The surface this binder covers is made of two helices rich in acidic residues, the histidine-bearing loop between them, and a neighbouring strand and loop. It belongs to an HTH HARE-type domain-containing protein from Rubrobacteraceae.

Target sequence: MDFKTAARLVLEEVGHPLHYGDITEIALESGYLKSAGRTPHNTMRARLSVDVRDNEESPFRQTAPGVYGLKEGGP

The starting design, an 85-residue minibinder, meets it mainly through its third and fourth helices: ESEEERKARLFKELKKNAKELMKLVKKDKNISEATKKKIERIAAEGTEEGYRRFGRILVMNYKKASPELQEALDKFLPVLYAMYQ

Predicted starting complex, target first:
Amino acid sequence: MDFKTAARLVLEEVGHPLHYGDITEIALESGYLKSAGRTPHNTMRARLSVDVRDNEESPFRQTAPGVYGLKEGGP
Amino acid sequence: ESEEERKARLFKELKKNAKELMKLVKKDKNISEATKKKIERIAAEGTEEGYRRFGRILVMNYKKASPELQEALDKFLPVLYAMYQ
């Protein structure tokens, strides 16, 4: 599972914005991420920041430095 | 305000908010007694890392939490996240 898909699942399950470090920890604990690299927290930060910055259709929003939630509060 | 003063202020607020949260956790009917005991031990460490773990466990229970507990988490989590800078 890629980092963006893992982040989306975590944020959907939690229902509250999270710091990218906590998104990463929860994704690892849930088995959504495999520890393939040595820097999963930095990778998560990079993927979310780039997606929010560059992807108009991003499902993510940044609510504070390093903190991400979903754009839609869900149905 | 210096970075040291900012961290001290935020940490003091975290401690206050964590005490309020722990009161609500103890009376919450949807959190298992095992999870309550784990959360209490972690919060008792009184460290920044302890509060980070405390926040992670509680936020994973956010959807199941009472509205009162959710409101307390809404106050606690932004302060916790500001410490991560």

All structures and outcomes here are computed, reflecting predicted interface quality without experimental support. Each candidate is made from, and compared with, the best design so far, called the reference.

Might the R52N and R56Y candidate be expected to bind more poorly?

Prediction: Yes, far more poorly, with no reliable bound structure. In the reference's third helix, Arg56 forms a salt bridge with target Asp22, which Arg52 only grazes. Removing positive charge opposite an acidic patch is a plausible cause, though the substitutions are not separated here.

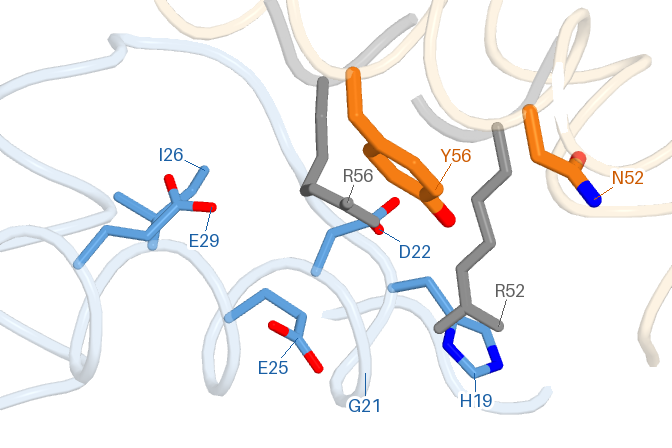
R52N and R56Y near target Asp22 and Glu25, with old side chains gray, new ones orange and target residues blue. Here and below, any dashes link polar atoms that lie close in one sampled model; the text follows the consensus of the predictions, so the two can differ.

Could you tell me whether Y84R makes a weaker predicted binder?

Prediction: Not weaker, just about equivalent. In the fourth helix, Tyr84 rests on target His19 and hydrogen-bonds to Asp22. Arginine keeps both partners and makes a salt bridge with Asp22, apparently an even trade. Tyrosine stays.

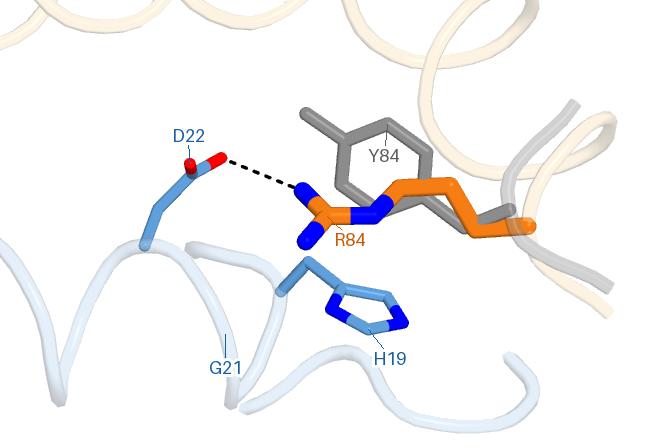
Y84R beside target His19 and Asp22.

Is V59L an expected upgrade for binding?

Prediction: No, it's a downgrade. From the third helix, valine and leucine both touch target Val14, His16 and Leu18. The larger leucine may crowd this spot, even though binder Tyr81 gains a hydrogen bond to the backbone of target His19.

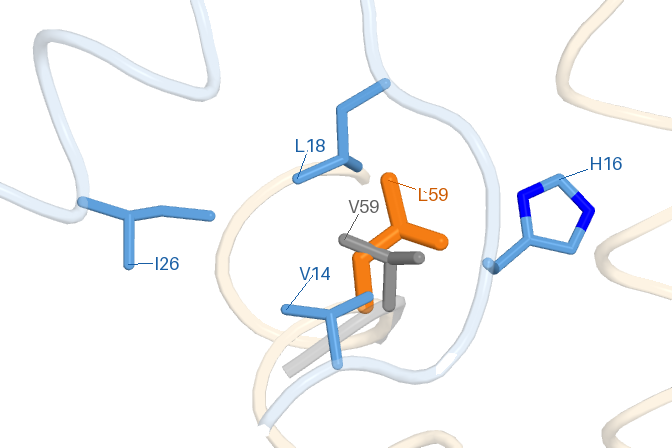
V59L facing target Val14, His16 and Leu18.

Do Y84E and Q85M together compromise modelled binding?

Prediction: Yes, severely, and no dependable complex emerges. Glutamate would replace a hydrogen-bond donor to target Asp22 with a like charge, suggesting repulsion. Changing the binder's terminal Gln85, which lies against target Pro65, may also contribute.

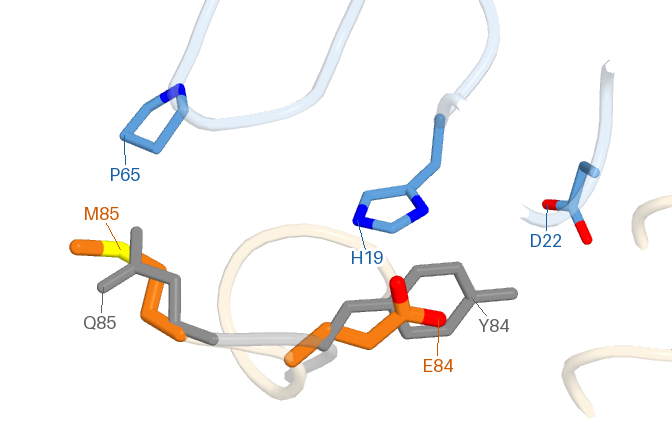
Y84E and Q85M near target His19, Asp22 and Pro65.

Does V59A show enhanced predicted affinity?

Prediction: Yes, enhanced, and V59A joins the reference. Where valine presses on target Val14, His16 and Leu18, alanine only brushes Val14 and Leu18, while binder Arg56 now reaches target Ile26. Taken with the leucine result, this suggests that a small side chain lets the third helix settle better.

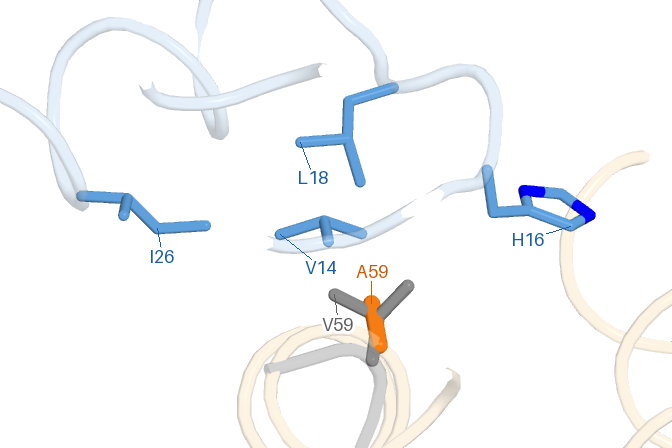
V59A facing target Val14, His16, Leu18 and Ile26.

Should I worry that Y81N might harm binding?

Prediction: Yes, binding is expected to worsen. Tyr81, in the fourth helix, lies across target Leu18, His19 and Val67. Asparagine still touches Leu18 and Val67 and hydrogen-bonds to the backbone of Pro17 and His19, but those bonds seem not to repay the loss of a broad aromatic ring.

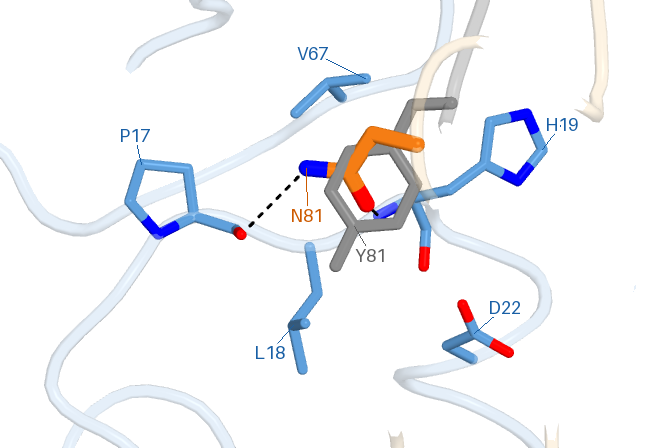
Y81N among target Pro17, Leu18, His19 and Val67.

Might Y62P be expected to bind more poorly?

Prediction: Yes, much poorer binding is expected, and the binder's placement becomes uncertain. Its Tyr62 covers target Gly15 and His16. Proline removes that cover and, lacking a backbone amide hydrogen, may also distort the third helix.

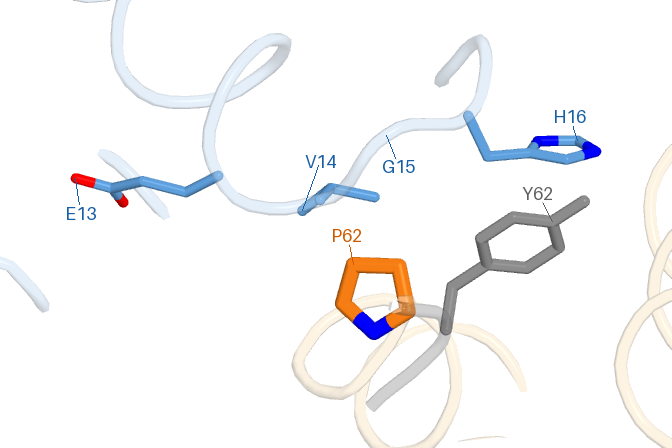
Y62P beside target Gly15 and His16.

I wonder, do D74S and Y84R together weaken predicted binding?

Prediction: No, it is about the same, so neither is kept. In the fourth helix, serine hydrogen-bonds to target His16, which Asp74 hardly reaches in the reference. Arg84 again trades a hydrogen bond to target Asp22 for a salt bridge. The substitutions could be neutral or could cancel.

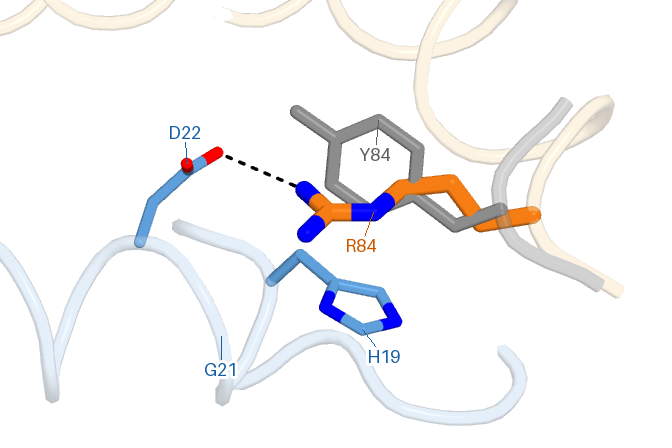
Y84R near target His19, Gly21 and Asp22.

Is L77E a predicted upgrade over the reference?

Prediction: No, it's a steep downgrade, with no trustworthy binding arrangement. Leu77, in the fourth helix, sits against target His16. Glutamate would bring a charge into this probably sheltered contact, where shedding water is costly.

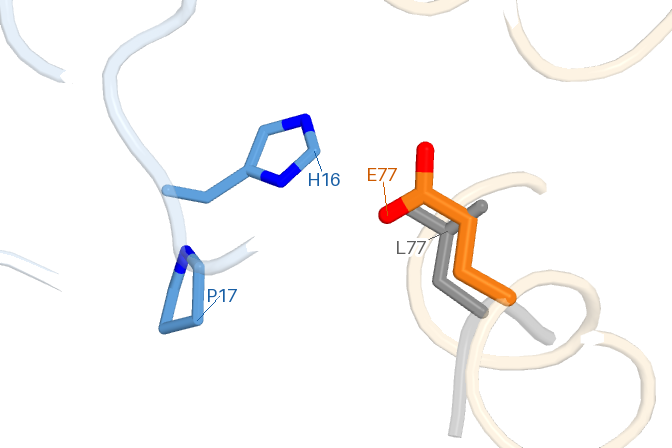
L77E beside target His16 and Pro17.

Does M60V compromise computed binding?

Prediction: Yes, it does. Both side chains reach from the third helix to target Ile26, so the contacts alone don't explain the loss. Short, branched valine may fit less snugly or suit the helix less well.

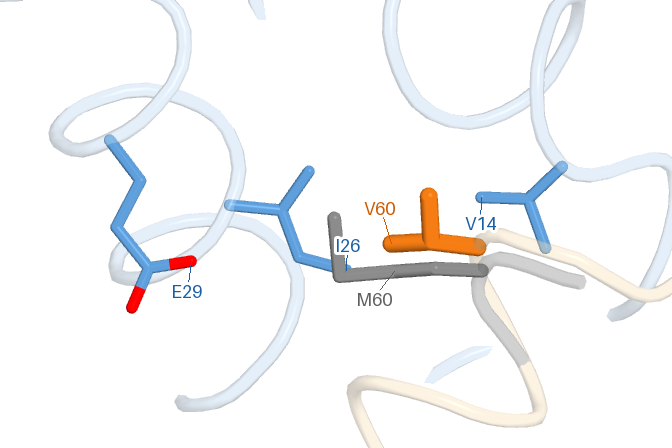
M60V opposite target Ile26.

Does the L77V and Y81V candidate show enhanced predicted affinity?

Prediction: No, greatly diminished, and the complex cannot be modelled with confidence. Binder Leu77 and Tyr81 together cover target His16, Leu18, His19 and Val67. Valines probably leave this stretch underfilled, though each one's share is unknown.

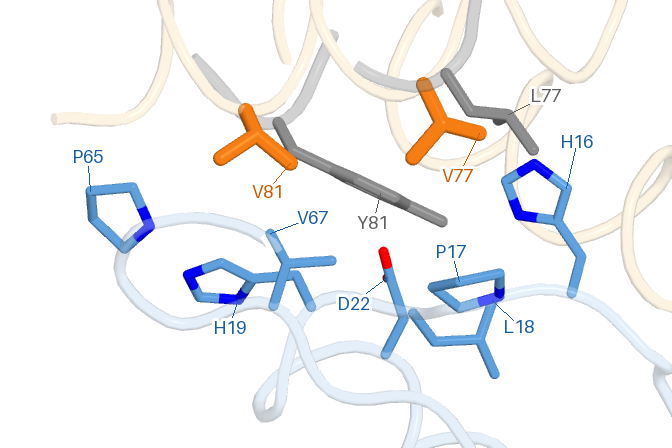
L77V and Y81V along target His16, Leu18, His19 and Val67.

I'm worried that M60V with Y62Q might wreck binding. Should I be?

Prediction: Yes, binding should worsen sharply, with no clear placement on the target. In the reference, Met60 meets target Ile26 and Tyr62 meets Gly15 and His16. M60V alone does less harm, which implicates Y62Q in the further loss.

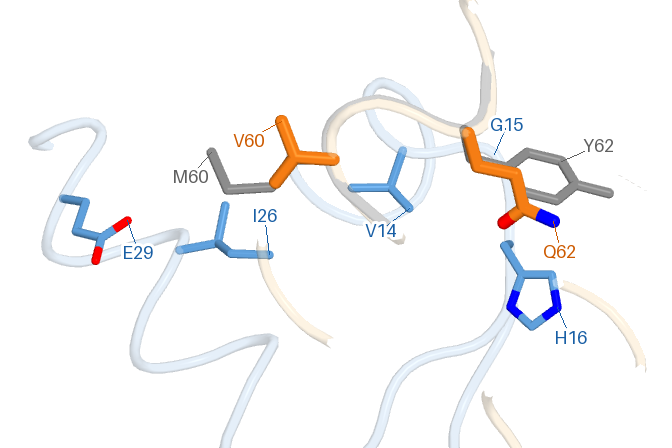
M60V and Y62Q near target Gly15, His16 and Ile26.

Might Y81F with Q85E be expected to bind more poorly?

Prediction: Yes, far more poorly, leaving no reliable structure to inspect. Phenylalanine keeps the ring that meets target Leu18, His19 and Val67 but lacks the hydroxyl, while glutamate adds negative charge near Pro65. Either could matter, and the contacts don't settle which.

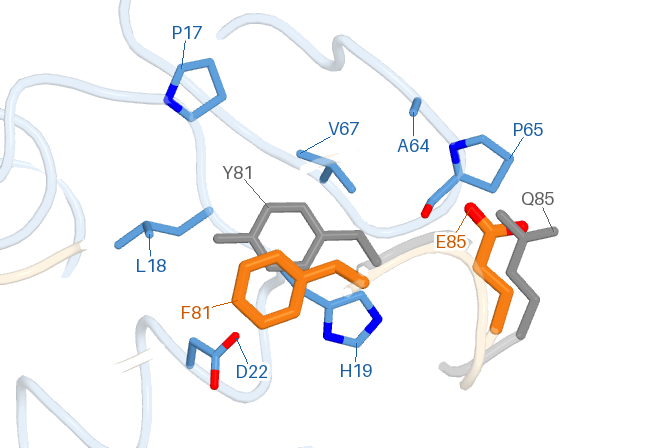
Y81F and Q85E near target Leu18, His19, Pro65 and Val67.

Would you say R56L makes a weaker predicted binder?

Prediction: Yes, a much weaker one. Leucine still touches target Asp22 and Ile26, but loses the salt bridge to Asp22 and the contact with Glu25. This acidic helix appears to need a positive partner.

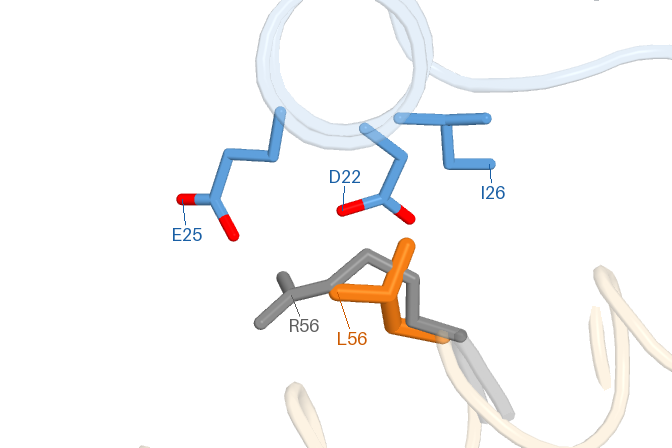
R56L facing target Asp22, Glu25 and Ile26.

Is Y62Q alone an expected upgrade?

Prediction: No, it's a large downgrade, and the bound position is uncertain. Glutamine suits helices, so the loss it shares with proline points to the missing tyrosine ring over target Gly15 and His16. Glycine leaves the backbone exposed, a good resting place for a flat ring.

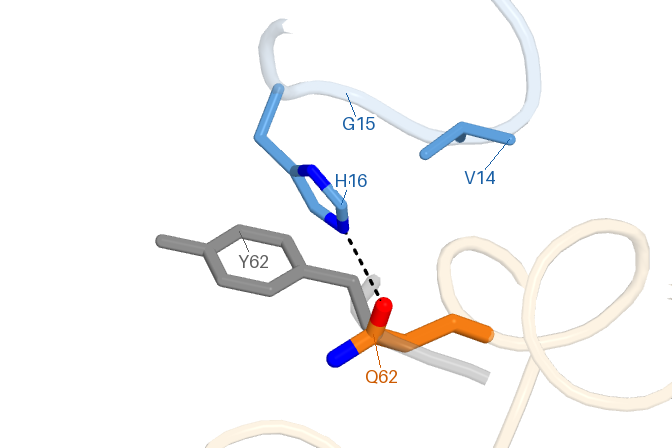
Y62Q beside target Val14, Gly15 and His16.

Does R56Y alone compromise predicted binding?

Prediction: Yes, badly. Tyrosine retains contact with target Asp22, Glu25 and Ile26 and adds a hydrogen bond to Glu29. Like leucine, however, it cannot make the salt bridge, suggesting that charge matters more here than coverage.

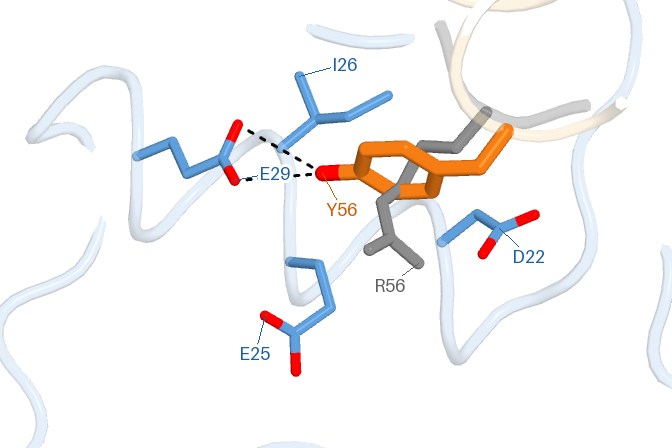
R56Y facing target Asp22, Glu25, Ile26 and Glu29.

Does the K63R and Y81P candidate show enhanced modelled affinity?

Prediction: No, much diminished, with no convincing complex. Lys63, in the third helix, hydrogen-bonds to the backbone of target Glu12 and lies along Glu13, Val14 and Gly15. Arginine might fit there poorly, while proline removes binder Tyr81's ring and may bend the fourth helix. Neither effect is isolated.

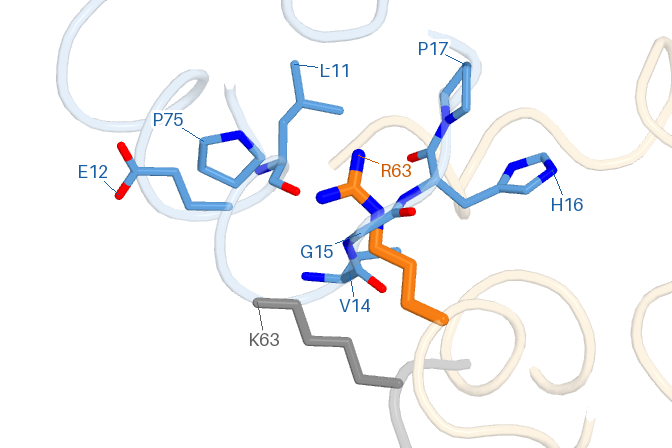
K63R near target Glu12, Val14 and Gly15.

Should I be worried about binding with G46E and D74S?

Prediction: No, binding should improve, and both join the reference. Ser74 turns aspartate's glancing contact with target His16 into a hydrogen bond, and binder Tyr62 gains contact with target Pro75. Position 46, in a binder loop, has no steady target contact before or after, so any effect is presumably indirect. The credit belongs to the pair.

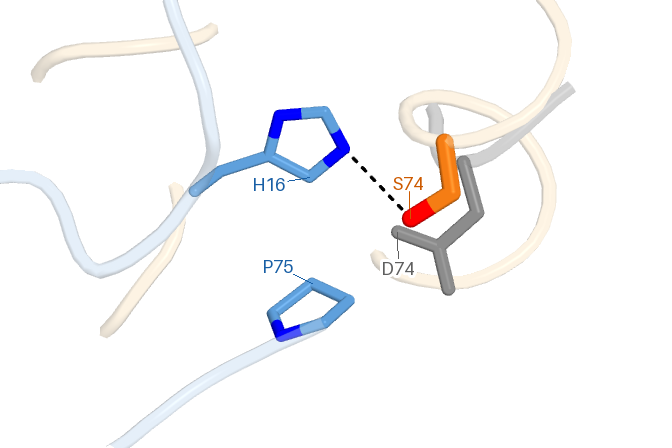
D74S near target His16 and Pro75.

Might Y84R be expected to bind more poorly on this new reference?

Prediction: Yes, poorer binding is expected, so tyrosine stays. Arginine again keeps target His19 and forms a salt bridge with Asp22, but binder Tyr62 loses target Pro75. A previously neutral substitution may now cost something by shifting the binder.

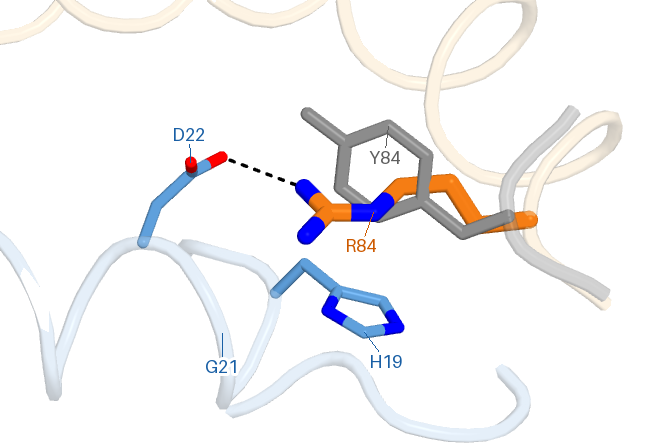
Y84R beside target His19, Gly21 and Asp22.

The best design carries G46E, V59A and D74S, and is predicted to bind far better than the start, with a confidently modelled interface: ESEEERKARLFKELKKNAKELMKLVKKDKNISEATKKKIERIAAEETEEGYRRFGRILAMNYKKASPELQEALSKFLPVLYAMYQ

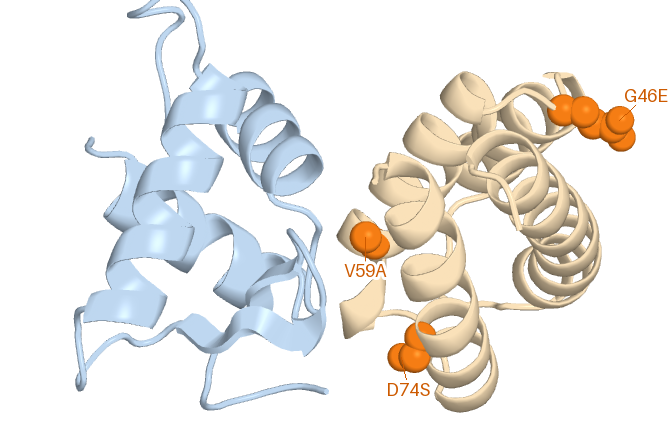
The final complex, with the target pale blue, the binder pale orange and the G46E, V59A and D74S side chains as orange spheres.

Against the target's acidic helix, the predictions favor binder Arg56 for its salt bridge to Asp22, with Met60 against Ile26. Around target Gly15 and His16, they favor the binder's aromatic Tyr62, nonpolar Leu77 and small Ala59, plus hydrogen-bonding Ser74 when accompanied by Glu46. Binder Tyr81 covers target Leu18, His19 and Val67, and Tyr84 spans His19 and Asp22. Binder Lys63 and Gln85 complete the interface, though neither is tested alone.

The predictions disfavor removing the charge at binder position 56, adding bulk at 59, shortening 60, giving up the rings at 62 or 81, or placing glutamate at 77. An extra hydrogen bond or salt bridge does not by itself ensure better predicted binding, so weigh each against what the old side chain already supplies.